# Questions and Answers on an Antibody Fv Against an Lrp/AsnC Family Regulator

The target is an Lrp/AsnC family transcriptional regulator from the TACK group, possibly one domain of it.

Target sequence: MVEAFIFIVAEPNKIDKVGTEVRKIENVKEAYAVTGEFDIVIKVEAKDFSELSKVVKDKLLNIAGVVKTTTSVVIERY

Starting antibody Fv, heavy then light, each chain numbered sequentially: VH: QVQLKQSDAELVKPGASVKISCKASGYDKTFRFMHWVKQKPEQGLDWIGYIAESYKELKYNEKFKDKVTLTADKSSSTASMHLNSLTSEDSAVYFCKREGLNLAYWGQGTTLTVSS VL: DILMTQSHKFMSTSVGDRVSITCKASQDADGDLAWYQQKPGRSPKVLIYSDTKRYTGVPDRFTGSGSGTDFTLTISNVQSEDLTDYFCQQDEYLKLTFGVGTKLELK

A model of the two together, with the target as the first chain:
């Protein structure tokens, strides 16, 4: 099981649409609109890195209005 | 590859209640957004609402909020729609529809007939 | 609420022809229109999603076009199995609205 936080920059007029679309992805456990450099932060779970890579490449980056994603893989829980 | 199997057709009397179920099987069994849709003969489709068990979220079309209750049971991968106080206007085919990114899966439909 | 209008309830065509079915939204919705085919007694089958994208396994004779409020499903080289019902669906933040459908029948 791989956990990651994915930080998303969206087109300004598409933030709510992107937020609604990411919640349709099976791997997404939590989704938030945030302030600052990024517009949306999601928590995802995948069985392995290959599945995580497909979530980013085949799903997230194909959502209209997604400009950029940055993935932070969890290496430790405190 | 998700398959949705709905419960069998129902013939019921006015004033009764009915439960229509929709069981998910296949690769992805989780309920992201399970929609329910009403189709009367020779008429268009009416959206009833959705349940998203993963988000503990329910949304009803205002038209149906006093008629319908949506539930889901994650352990059995089954979503259910409860209709109360049935009248002849409730006679229709009811579909469950699983919403996914860039695709949707439909159940086979459940025919409800409300007749004296 | 978005109303979806299909201007023709019935359209006549011949095998091999090109036909276009239209759907008009009462207001712009952010590119979430889908087209469905439905045969009698069957559940709907998705043809087009996200306005113009063909679903996997759908023949390339089915084409979605349009944006904003005006959308078209075009069927090139109509086959006999295509003579059935077609409707559009708009998704406004998980609120679904359906067109009433267009029955495509033999001329």
């Amino acid at each position: 099981m791989v956990e990651a936080f994915i930080f998303i920059v969206a087109e300004p007029n598409k933030i709510d649409k992107v937020g609604t679309e990411v919640r349709k992805i099976e791997n997404v456990k939590e989704a938030y609109a945030v302030t600052g450099e990024f517009d949306i932060v999601i928590k995802v779970e995948a069985k392995d890195f290959s599945e995580l890579s497909k979530v980013v490449k085949d799903k997230l980056l194909n959502i209209a209005g997604v400009v950029k994603t940055t993935t932070s893989v969890v290496i430790e829980r405190y | 590859q998700v398959q949705l199997k709905q419960s069998d057709a129902e013939l019921v009397k006015p004033g009764a209640s009915v439960k229509i179920s929709c069981k998910a099987s296949g690769y992805d069994k989780t309920f992201r957004f399970m929609h329910w849709v009403k189709q009367k003969p020779e008429q268009g489709l009416d959206w009833i609402g959705y349940i998203a068990e993963s988000y503990k979220e329910l949304k009803y079309n205002e038209k149906f909020k006093d008629k319908v209750t949506l539930t889901a049971d994650k352990s059995s991968s089954t979503a259910s729609m409860h209709l109360n106080s049935l009248t002849s206007e409730d006679s229709a085919v009811y579909f469950c529809k699983r919403e996914g990114l860039n695709l949707a899966y439909w159940g086979q439909g459940t025919t409800l007939t409300v007749s004296s | 609420d978005i109303l979806m209008t299909q201007s023709h309830k019935f359209m006549s065509t011949s095998v091999g022809d090109r036909v276009s079915i239209t759907c008009k939204a009462s207001q712009d919705a952010d590119g979430d229109l889908a087209w469905y085919q439905q045969k009698p007694g069957r559940s709907p089958k998705v043809l087009i999603y996200s306005d113009t994208k063909r679903y996997t396994g759908v023949p390339d004779r089915f084409t979605g076009s349009g944006s904003g409020t005006d959308f078209t499903l075009t069927i090139s080289n109509v086959q006999s199995e295509d003579l059935t019902d077609y409707f559009c669906q708009q998704d406004e933040y998980l609120k679904l609205t359906f067109g009433v459908g267009t029955k495509l029948e033999l001329k």

Every structure and every binding outcome described here is computed by a model; none has been measured.

## Candidate 1: light Tyr93→Lys / Leu94→His

Q: Following light Tyr93→Lys / Leu94→His, how does the binder compare with the parent sequence, here the starting design, in its binding to the target?

A: It is predicted to bind better, and becomes the new parent sequence. Both residues sit in the third light loop. Tyr93 packed on target Asp16, Lys17 and Thr20; Lys93 keeps only Asp16, but adds a salt bridge to it. Leu94 lay against target Thr20 and Lys24; His94 touches Thr20 and Arg23, and hydrogen-bonds to Arg23. Light Asp32 loses its salt bridge with target Lys17. The new polar contacts probably help, but the two mutations came together, so neither can claim the gain.

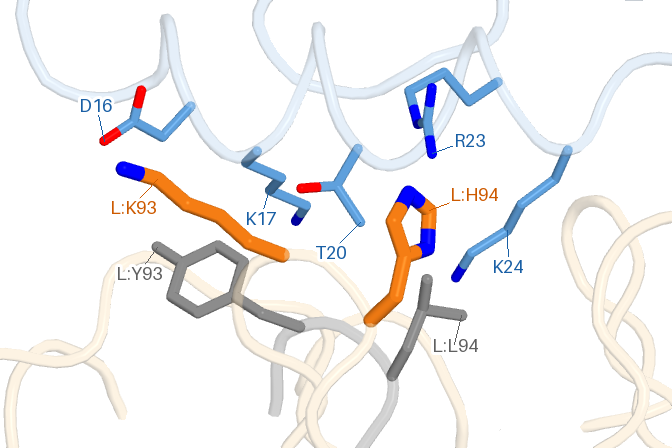
Light Tyr93→Lys / Leu94→His, old side chains gray and new ones orange, with target Asp16, Lys17, Thr20, Arg23 and Lys24 in blue. Dashes in these pictures mark polar contacts in a single prediction; the description keeps to bonds found in a majority of the models.

## Candidate 2: light Asp91→Phe

Q: Categorise light Asp91→Phe: affinity-enhancing, affinity-reducing, or affinity-neutral.

A: Affinity-reducing by prediction, and by a large margin; the parent sequence stays. Asp91, in the third light loop, forms a salt bridge with target Lys24, though it also sits near the like-charged target Glu21. The model finds no reliable placement for Phe91. A likely reason is that phenylalanine has no charge with which to answer the lysine.

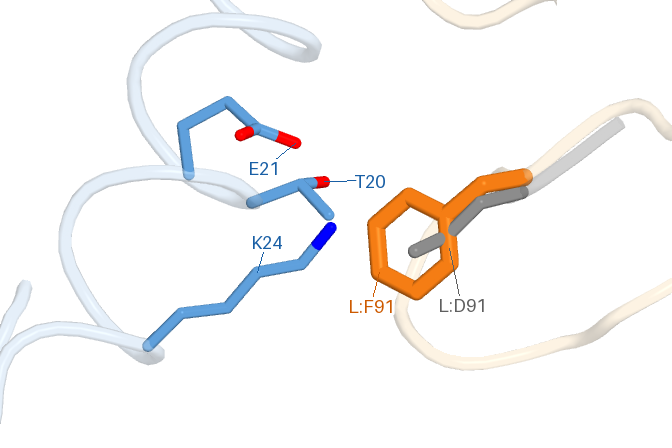
Light Asp91→Phe laid onto the parent pose, with target Thr20, Glu21 and Lys24.

## Candidate 3: light Lys93→Leu

Q: With respect to the target, would you kindly let me know whether the light Lys93→Leu variant is predicted to be an improvement on the parent sequence?

A: No, the two are predicted to be roughly equal, and the parent sequence is kept. Lys93 packs on target Asp16 and forms a salt bridge with it. Leu93 still packs there but loses the charge pairing, while its backbone gains a hydrogen bond to target Thr20. Perhaps the one offsets the other; at any rate, the salt bridge does not look essential.

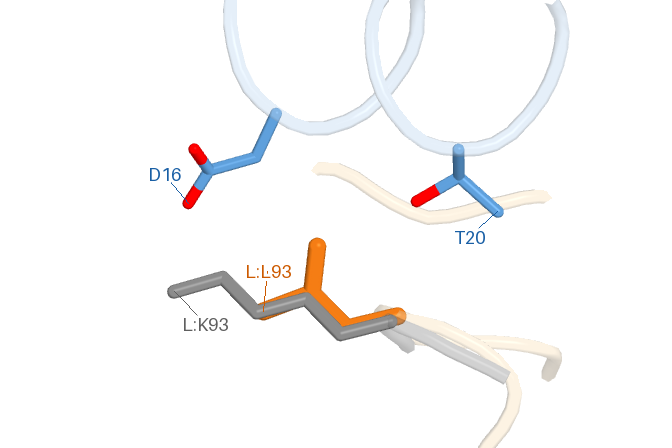
Light Lys93→Leu, with target Asp16 and Thr20.

## Candidate 4: heavy Glu99→Tyr

Q: Is heavy Glu99→Tyr an upgrade?

A: No, a downgrade, and a large one in the model's estimate; the parent sequence stands. Glu99, in the third heavy loop, packs on target Lys24 and forms a salt bridge with it. With Tyr99 the modelled complex can no longer be placed with confidence. Tyrosine is bulkier and uncharged, so the missing negative charge beside the lysine is the probable cause.

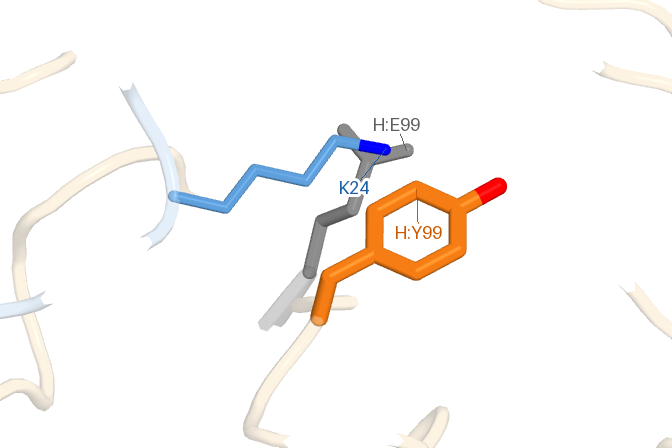
Heavy Glu99→Tyr laid onto the parent pose, with target Lys24.

## Candidate 5: light His94→Phe

Q: Does light His94→Phe strengthen or weaken the complex with the target?

A: It is predicted to weaken it greatly, so His94 remains. In the parent sequence, His94 packs on target Thr20 and Arg23 and hydrogen-bonds to Arg23. No trustworthy pose emerges for Phe94. Phenylalanine keeps an aromatic ring but cannot make that hydrogen bond, which suggests that a ring alone does not satisfy this spot.

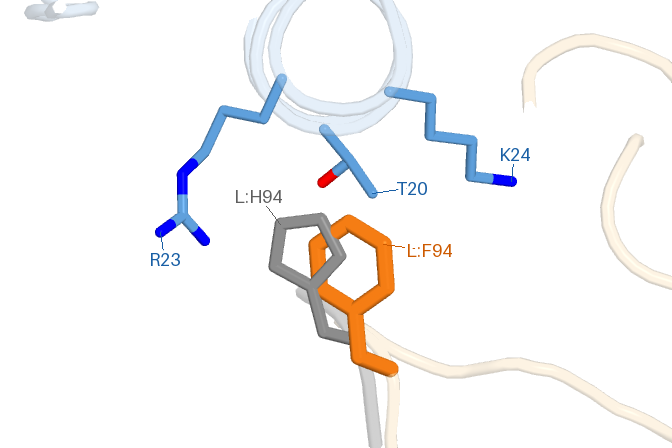
Light His94→Phe, with target Thr20, Arg23 and Lys24.

## Candidate 6: heavy Phe33→Trp

Q: Following heavy Phe33→Trp, how does the binder compare with the parent sequence in its binding to the target?

A: It is predicted to bind far worse, and the mutation is dropped. Phe33, in the first heavy loop, packs on target Arg23. The model cannot settle Trp33 into a dependable position. Tryptophan is also aromatic but larger, so there may be too little room for it.

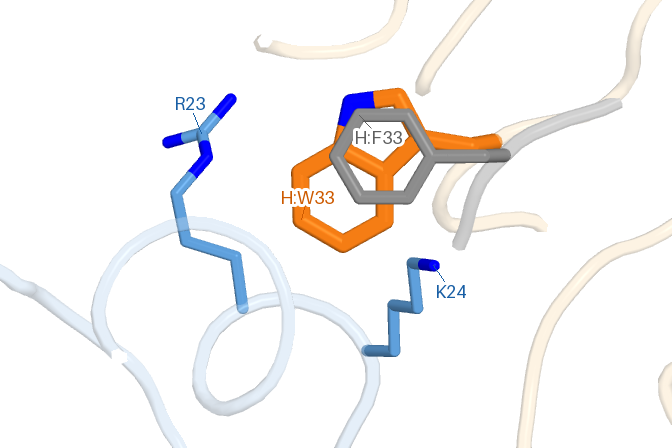
Heavy Phe33→Trp laid onto the parent pose, with target Arg23 and Lys24.

## Candidate 7: heavy Leu101→Tyr

Q: Categorise heavy Leu101→Tyr: affinity-enhancing, affinity-reducing, or affinity-neutral.

A: Affinity-enhancing, according to the prediction, and carried forward as the new parent sequence. Leu101, in the third heavy loop, packs on target Glu21, Ile25, Lys59 and Ile63. Tyr101 keeps the last three, exchanges Glu21 for Lys24, and its side chain hydrogen-bonds to the backbone of Lys59. A backbone-to-backbone hydrogen bond with Lys24 also appears, as does a salt bridge between light Asp32 and target Lys17. Tyrosine probably helps by joining greasy contact to a polar group.

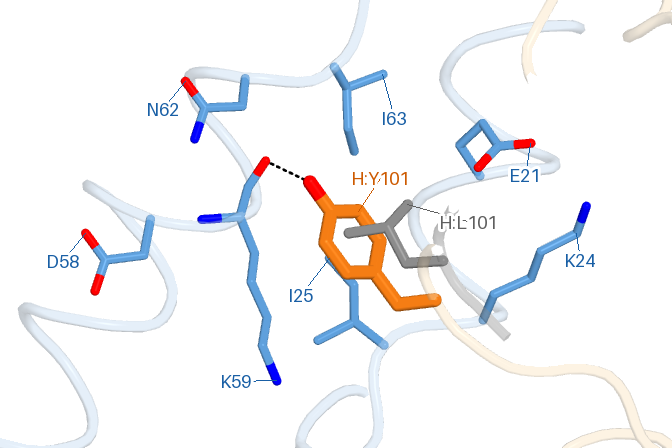
Heavy Leu101→Tyr, with target Glu21, Lys24, Ile25, Asp58, Lys59, Asn62 and Ile63.

## Candidate 8: heavy Arg32→Gly

Q: With respect to the target, would you kindly let me know whether the heavy Arg32→Gly variant is predicted to be an improvement on the parent sequence?

A: No, it is predicted to be roughly equal, and the parent sequence is retained. Arg32, in the first heavy loop, packs on target Lys24, Ile25 and Glu26, and hydrogen-bonds to the backbone of Ile25, Glu26 and Val28. Gly32 has no lasting contact with the target. The contacts alone do not explain why so much can go at so little predicted cost.

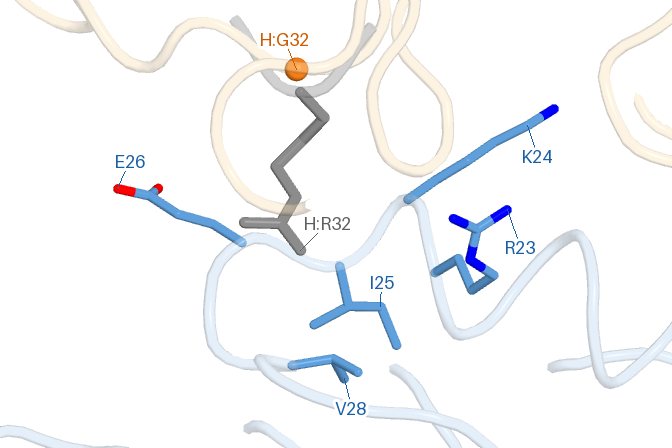
Heavy Arg32→Gly, with target Arg23, Lys24, Ile25, Glu26 and Val28.

## Candidate 9: heavy Tyr55→Gln

Q: Is heavy Tyr55→Gln an upgrade?

A: No, a downgrade, with a far weaker complex predicted; Tyr55 stays. This residue of the second heavy loop packs on target Arg23 and Lys29, and its side chain hydrogen-bonds to the backbone of Arg23. Gln55 leaves the model without a convincing pose. Glutamine is polar but has no aromatic ring, which is probably what is missed.

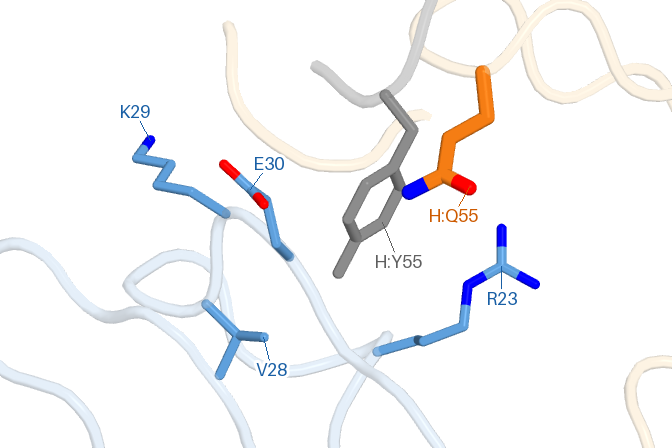
Heavy Tyr55→Gln, with target Arg23, Val28, Lys29 and Glu30.

## Candidate 10: heavy Gly100→Asn

Q: Does heavy Gly100→Asn strengthen or weaken the complex with the target?

A: It is expected to do neither, and the parent sequence is unchanged. Gly100 lies in the third heavy loop, between Glu99 and Tyr101, and makes only the slightest contact with target Lys24. Asn100 does no more. With so little interaction either way, a neutral prediction is unsurprising.

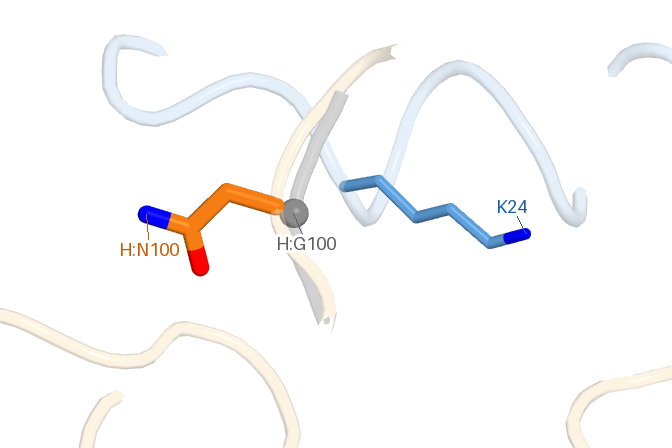
Heavy Gly100→Asn, with target Lys24.

## Candidate 11: heavy Phe33→Val

Q: Following heavy Phe33→Val, how does the binder compare with the parent sequence in its binding to the target?

A: It is predicted to bind far worse, and Phe33 is kept. Phe33 now packs on both target Arg23 and Lys24, whereas Val33 yields no pose the model trusts. Valine is greasy but smaller and not aromatic. Since the larger tryptophan also fared badly, the site seems to suit phenylalanine's particular size and shape.

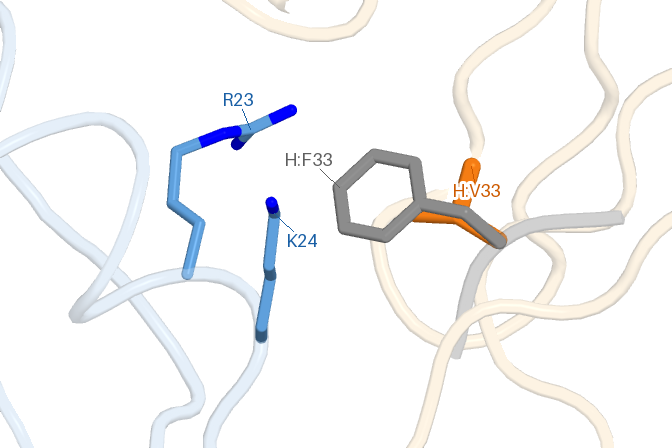
Heavy Phe33→Val laid onto the parent pose, with target Arg23 and Lys24.

## Candidate 12: heavy Tyr55→Asn / Glu57→Asp

Q: Categorise heavy Tyr55→Asn / Glu57→Asp: affinity-enhancing, affinity-reducing, or affinity-neutral.

A: Affinity-reducing, strongly so in the prediction, and not carried forward. Both residues belong to the second heavy loop. Tyr55 packs on target Arg23 and Lys29 and hydrogen-bonds to the backbone of Arg23; Glu57 forms a salt bridge with Arg23. Neither replacement is placed with confidence. Asparagine lacks the ring, and aspartate keeps the charge on a shorter side chain, but this pair cannot show which change matters.

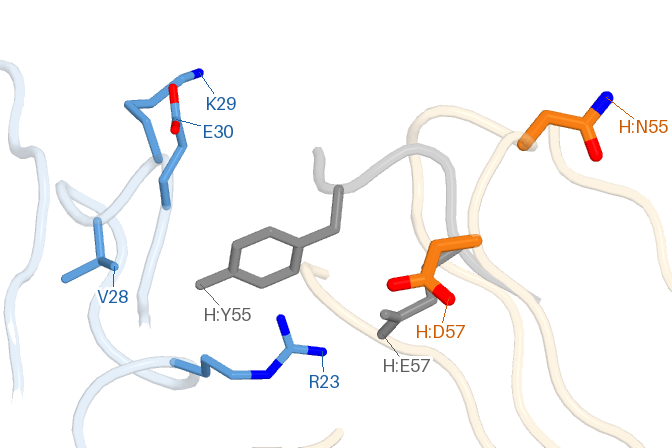
Heavy Tyr55→Asn / Glu57→Asp laid onto the parent pose, with target Arg23, Val28, Lys29 and Glu30.

## Candidate 13: heavy Tyr55→Asn

Q: With respect to the target, would you kindly let me know whether the heavy Tyr55→Asn variant is predicted to be an improvement on the parent sequence?

A: No, it is predicted to be a large step backward, and Tyr55 remains. The same packing on target Arg23 and Lys29, and the same hydrogen bond to the backbone of Arg23, are put at risk, and Asn55 has no reliable pose. This mutation alone is therefore enough for a severe predicted loss, probably through the missing ring. The effect of Glu57→Asp stays unknown.

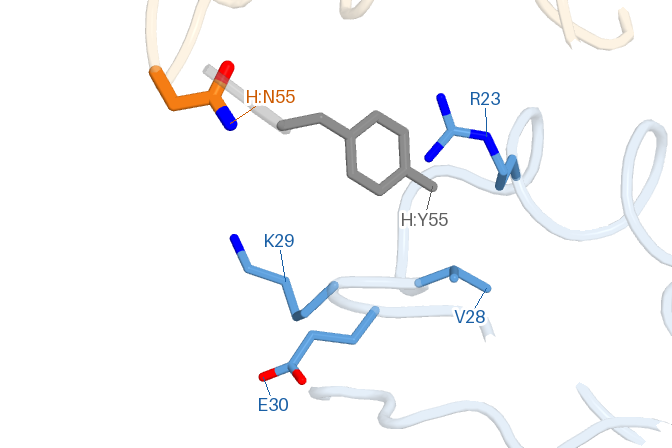
Heavy Tyr55→Asn laid onto the parent pose, with target Arg23, Val28, Lys29 and Glu30.

## Candidate 14: heavy Tyr50→Trp

Q: Is heavy Tyr50→Trp an upgrade?

A: No, it is predicted to be a downgrade, and the parent sequence holds. Residue 50, in the second heavy loop, only grazes target Arg23, before and after. The differences lie elsewhere: light Asp30 gives up hydrogen bonds to the backbone of target Ile15 and Asp16 for a salt bridge with Lys14, and light Glu92 comes near the like-charged Asp16. These shifts may contribute, but the contacts give no clear reason.

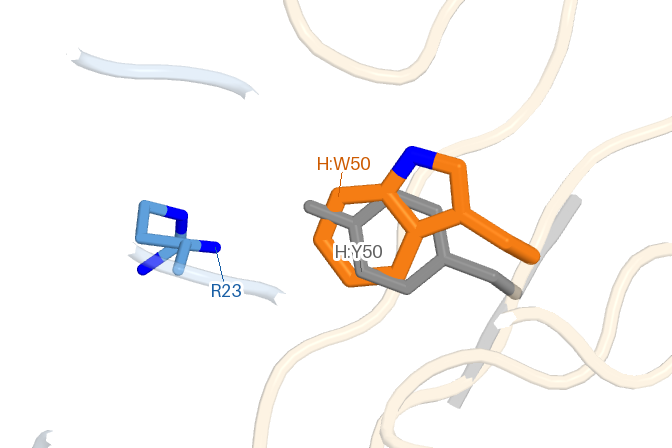
Heavy Tyr50→Trp, with target Arg23.

## Candidate 15: heavy Tyr55→Asn / light Asp32→His

Q: Does heavy Tyr55→Asn / light Asp32→His strengthen or weaken the complex with the target?

A: It is predicted to weaken it greatly, and neither mutation is kept. Heavy Tyr55 has the Arg23 and Lys29 contacts already described. Light Asp32, in the first light loop, packs on target Lys17 and Glu21, with a salt bridge to Lys17 and an unfavorable like charge near Glu21. Neither new residue is confidently placed. Tyr55→Asn alone brings a similarly severe prediction, so the part played by Asp32→His cannot be judged.

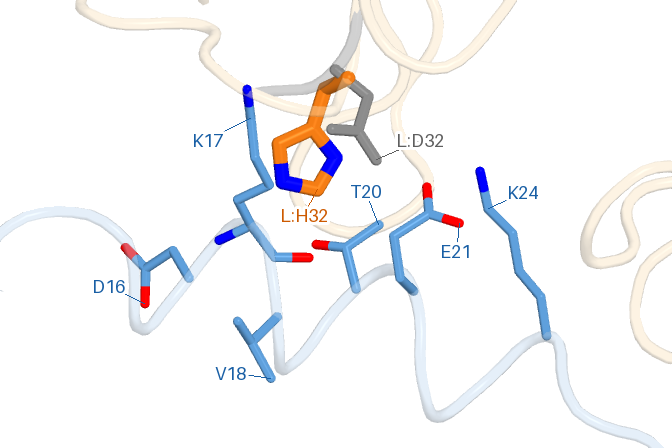
Light Asp32→His laid onto the parent pose, with target Asp16, Lys17, Val18, Thr20, Glu21 and Lys24.

## Candidate 16: heavy Arg32→Lys

Q: Following heavy Arg32→Lys, how does the binder compare with the parent sequence in its binding to the target?

A: It is predicted to bind better, and becomes the parent sequence. Arg32 packs on target Lys24, Ile25 and Glu26 and hydrogen-bonds to the backbone of Ile25, Glu26 and Val28. Lys32 keeps the positive charge, the packing on Lys24 and Glu26, and the bonds to Ile25 and Val28. It makes slightly fewer contacts, so they do not explain the gain.

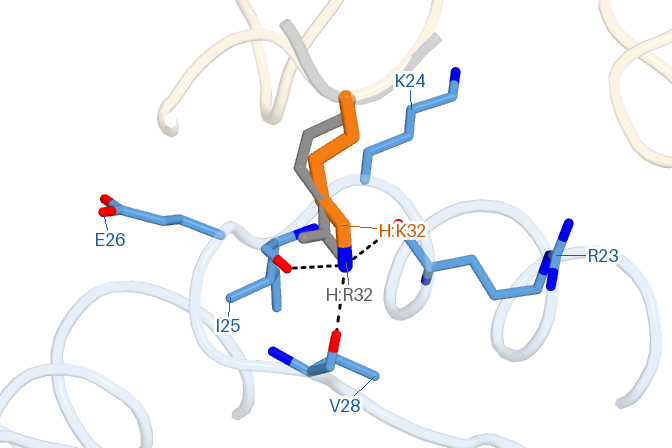
Heavy Arg32→Lys, with target Arg23, Lys24, Ile25, Glu26 and Val28.

## Candidate 17: heavy Tyr55→Phe

Q: Categorise heavy Tyr55→Phe: affinity-enhancing, affinity-reducing, or affinity-neutral.

A: Affinity-reducing, the model predicts, though less drastically than asparagine or glutamine here; Tyr55 stays. Phe55 still packs on target Arg23 and adds Lys29, but the hydrogen bond to the backbone of Arg23 is gone. The two side chains differ only by a hydroxyl group, so its loss is the likely reason.

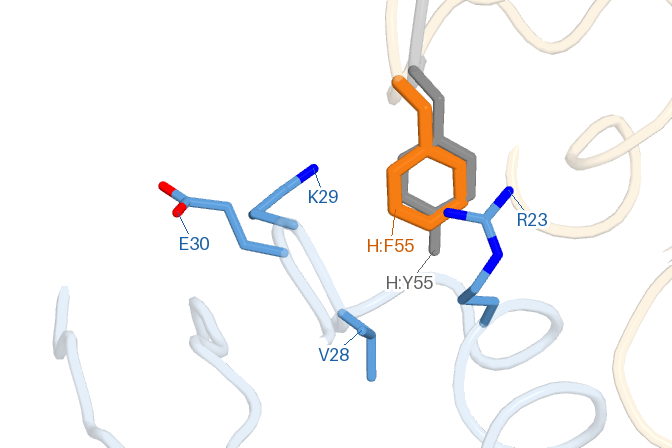
Heavy Tyr55→Phe, with target Arg23, Val28, Lys29 and Glu30.

## The best design

Q: Which design stands at the end?

A: The one carrying light Tyr93→Lys / Leu94→His, heavy Leu101→Tyr and heavy Arg32→Lys. It is predicted to bind far better than the starting design, with a confidently modelled interface.

Final sequence: VH: QVQLKQSDAELVKPGASVKISCKASGYDKTFKFMHWVKQKPEQGLDWIGYIAESYKELKYNEKFKDKVTLTADKSSSTASMHLNSLTSEDSAVYFCKREGYNLAYWGQGTTLTVSS VL: DILMTQSHKFMSTSVGDRVSITCKASQDADGDLAWYQQKPGRSPKVLIYSDTKRYTGVPDRFTGSGSGTDFTLTISNVQSEDLTDYFCQQDEKHKLTFGVGTKLELK

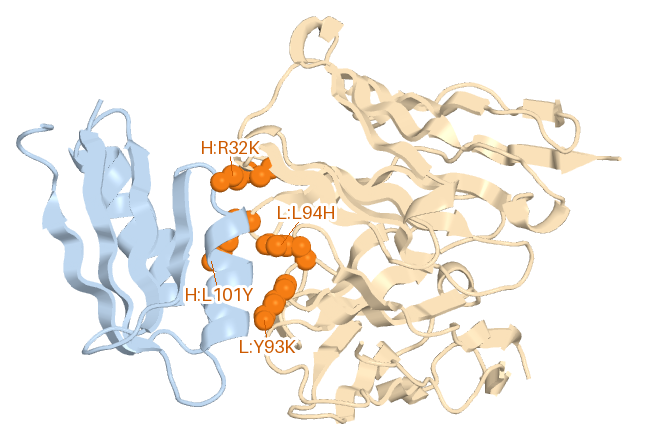
The whole final complex, target pale blue and binder pale orange, with the side chains that differ from the start as orange spheres.

## What this target wants from a binder

Q: What do the predictions favor?

A: They favor acidic side chains facing the target's basic residues. Heavy Glu99 and light Asp91 both pair with Lys24, and replacing either with an uncharged aromatic is predicted to be very costly. Heavy Glu57 pairs with Arg23 and light Asp32 with Lys17, but neither was tested alone, so their importance is only presumed.

They also favor well-matched aromatics. Heavy 33 wants phenylalanine, not tryptophan or valine. Heavy 55 wants tyrosine: its ring appears to matter most, and its hydroxyl adds to it. At heavy 101, tyrosine is preferred over leucine, combining packing around Ile25, Lys59 and Ile63 with a polar contact.

At light 94, histidine is favored over phenylalanine beside Arg23; its advantage over leucine was seen only together with the change at 93. Light 93 accepts lysine or leucine about equally. Heavy 32 prefers lysine, with arginine and glycine close to each other behind it, for reasons the contacts leave open. Heavy 100 tolerates asparagine, while tryptophan at heavy 50 is best avoided.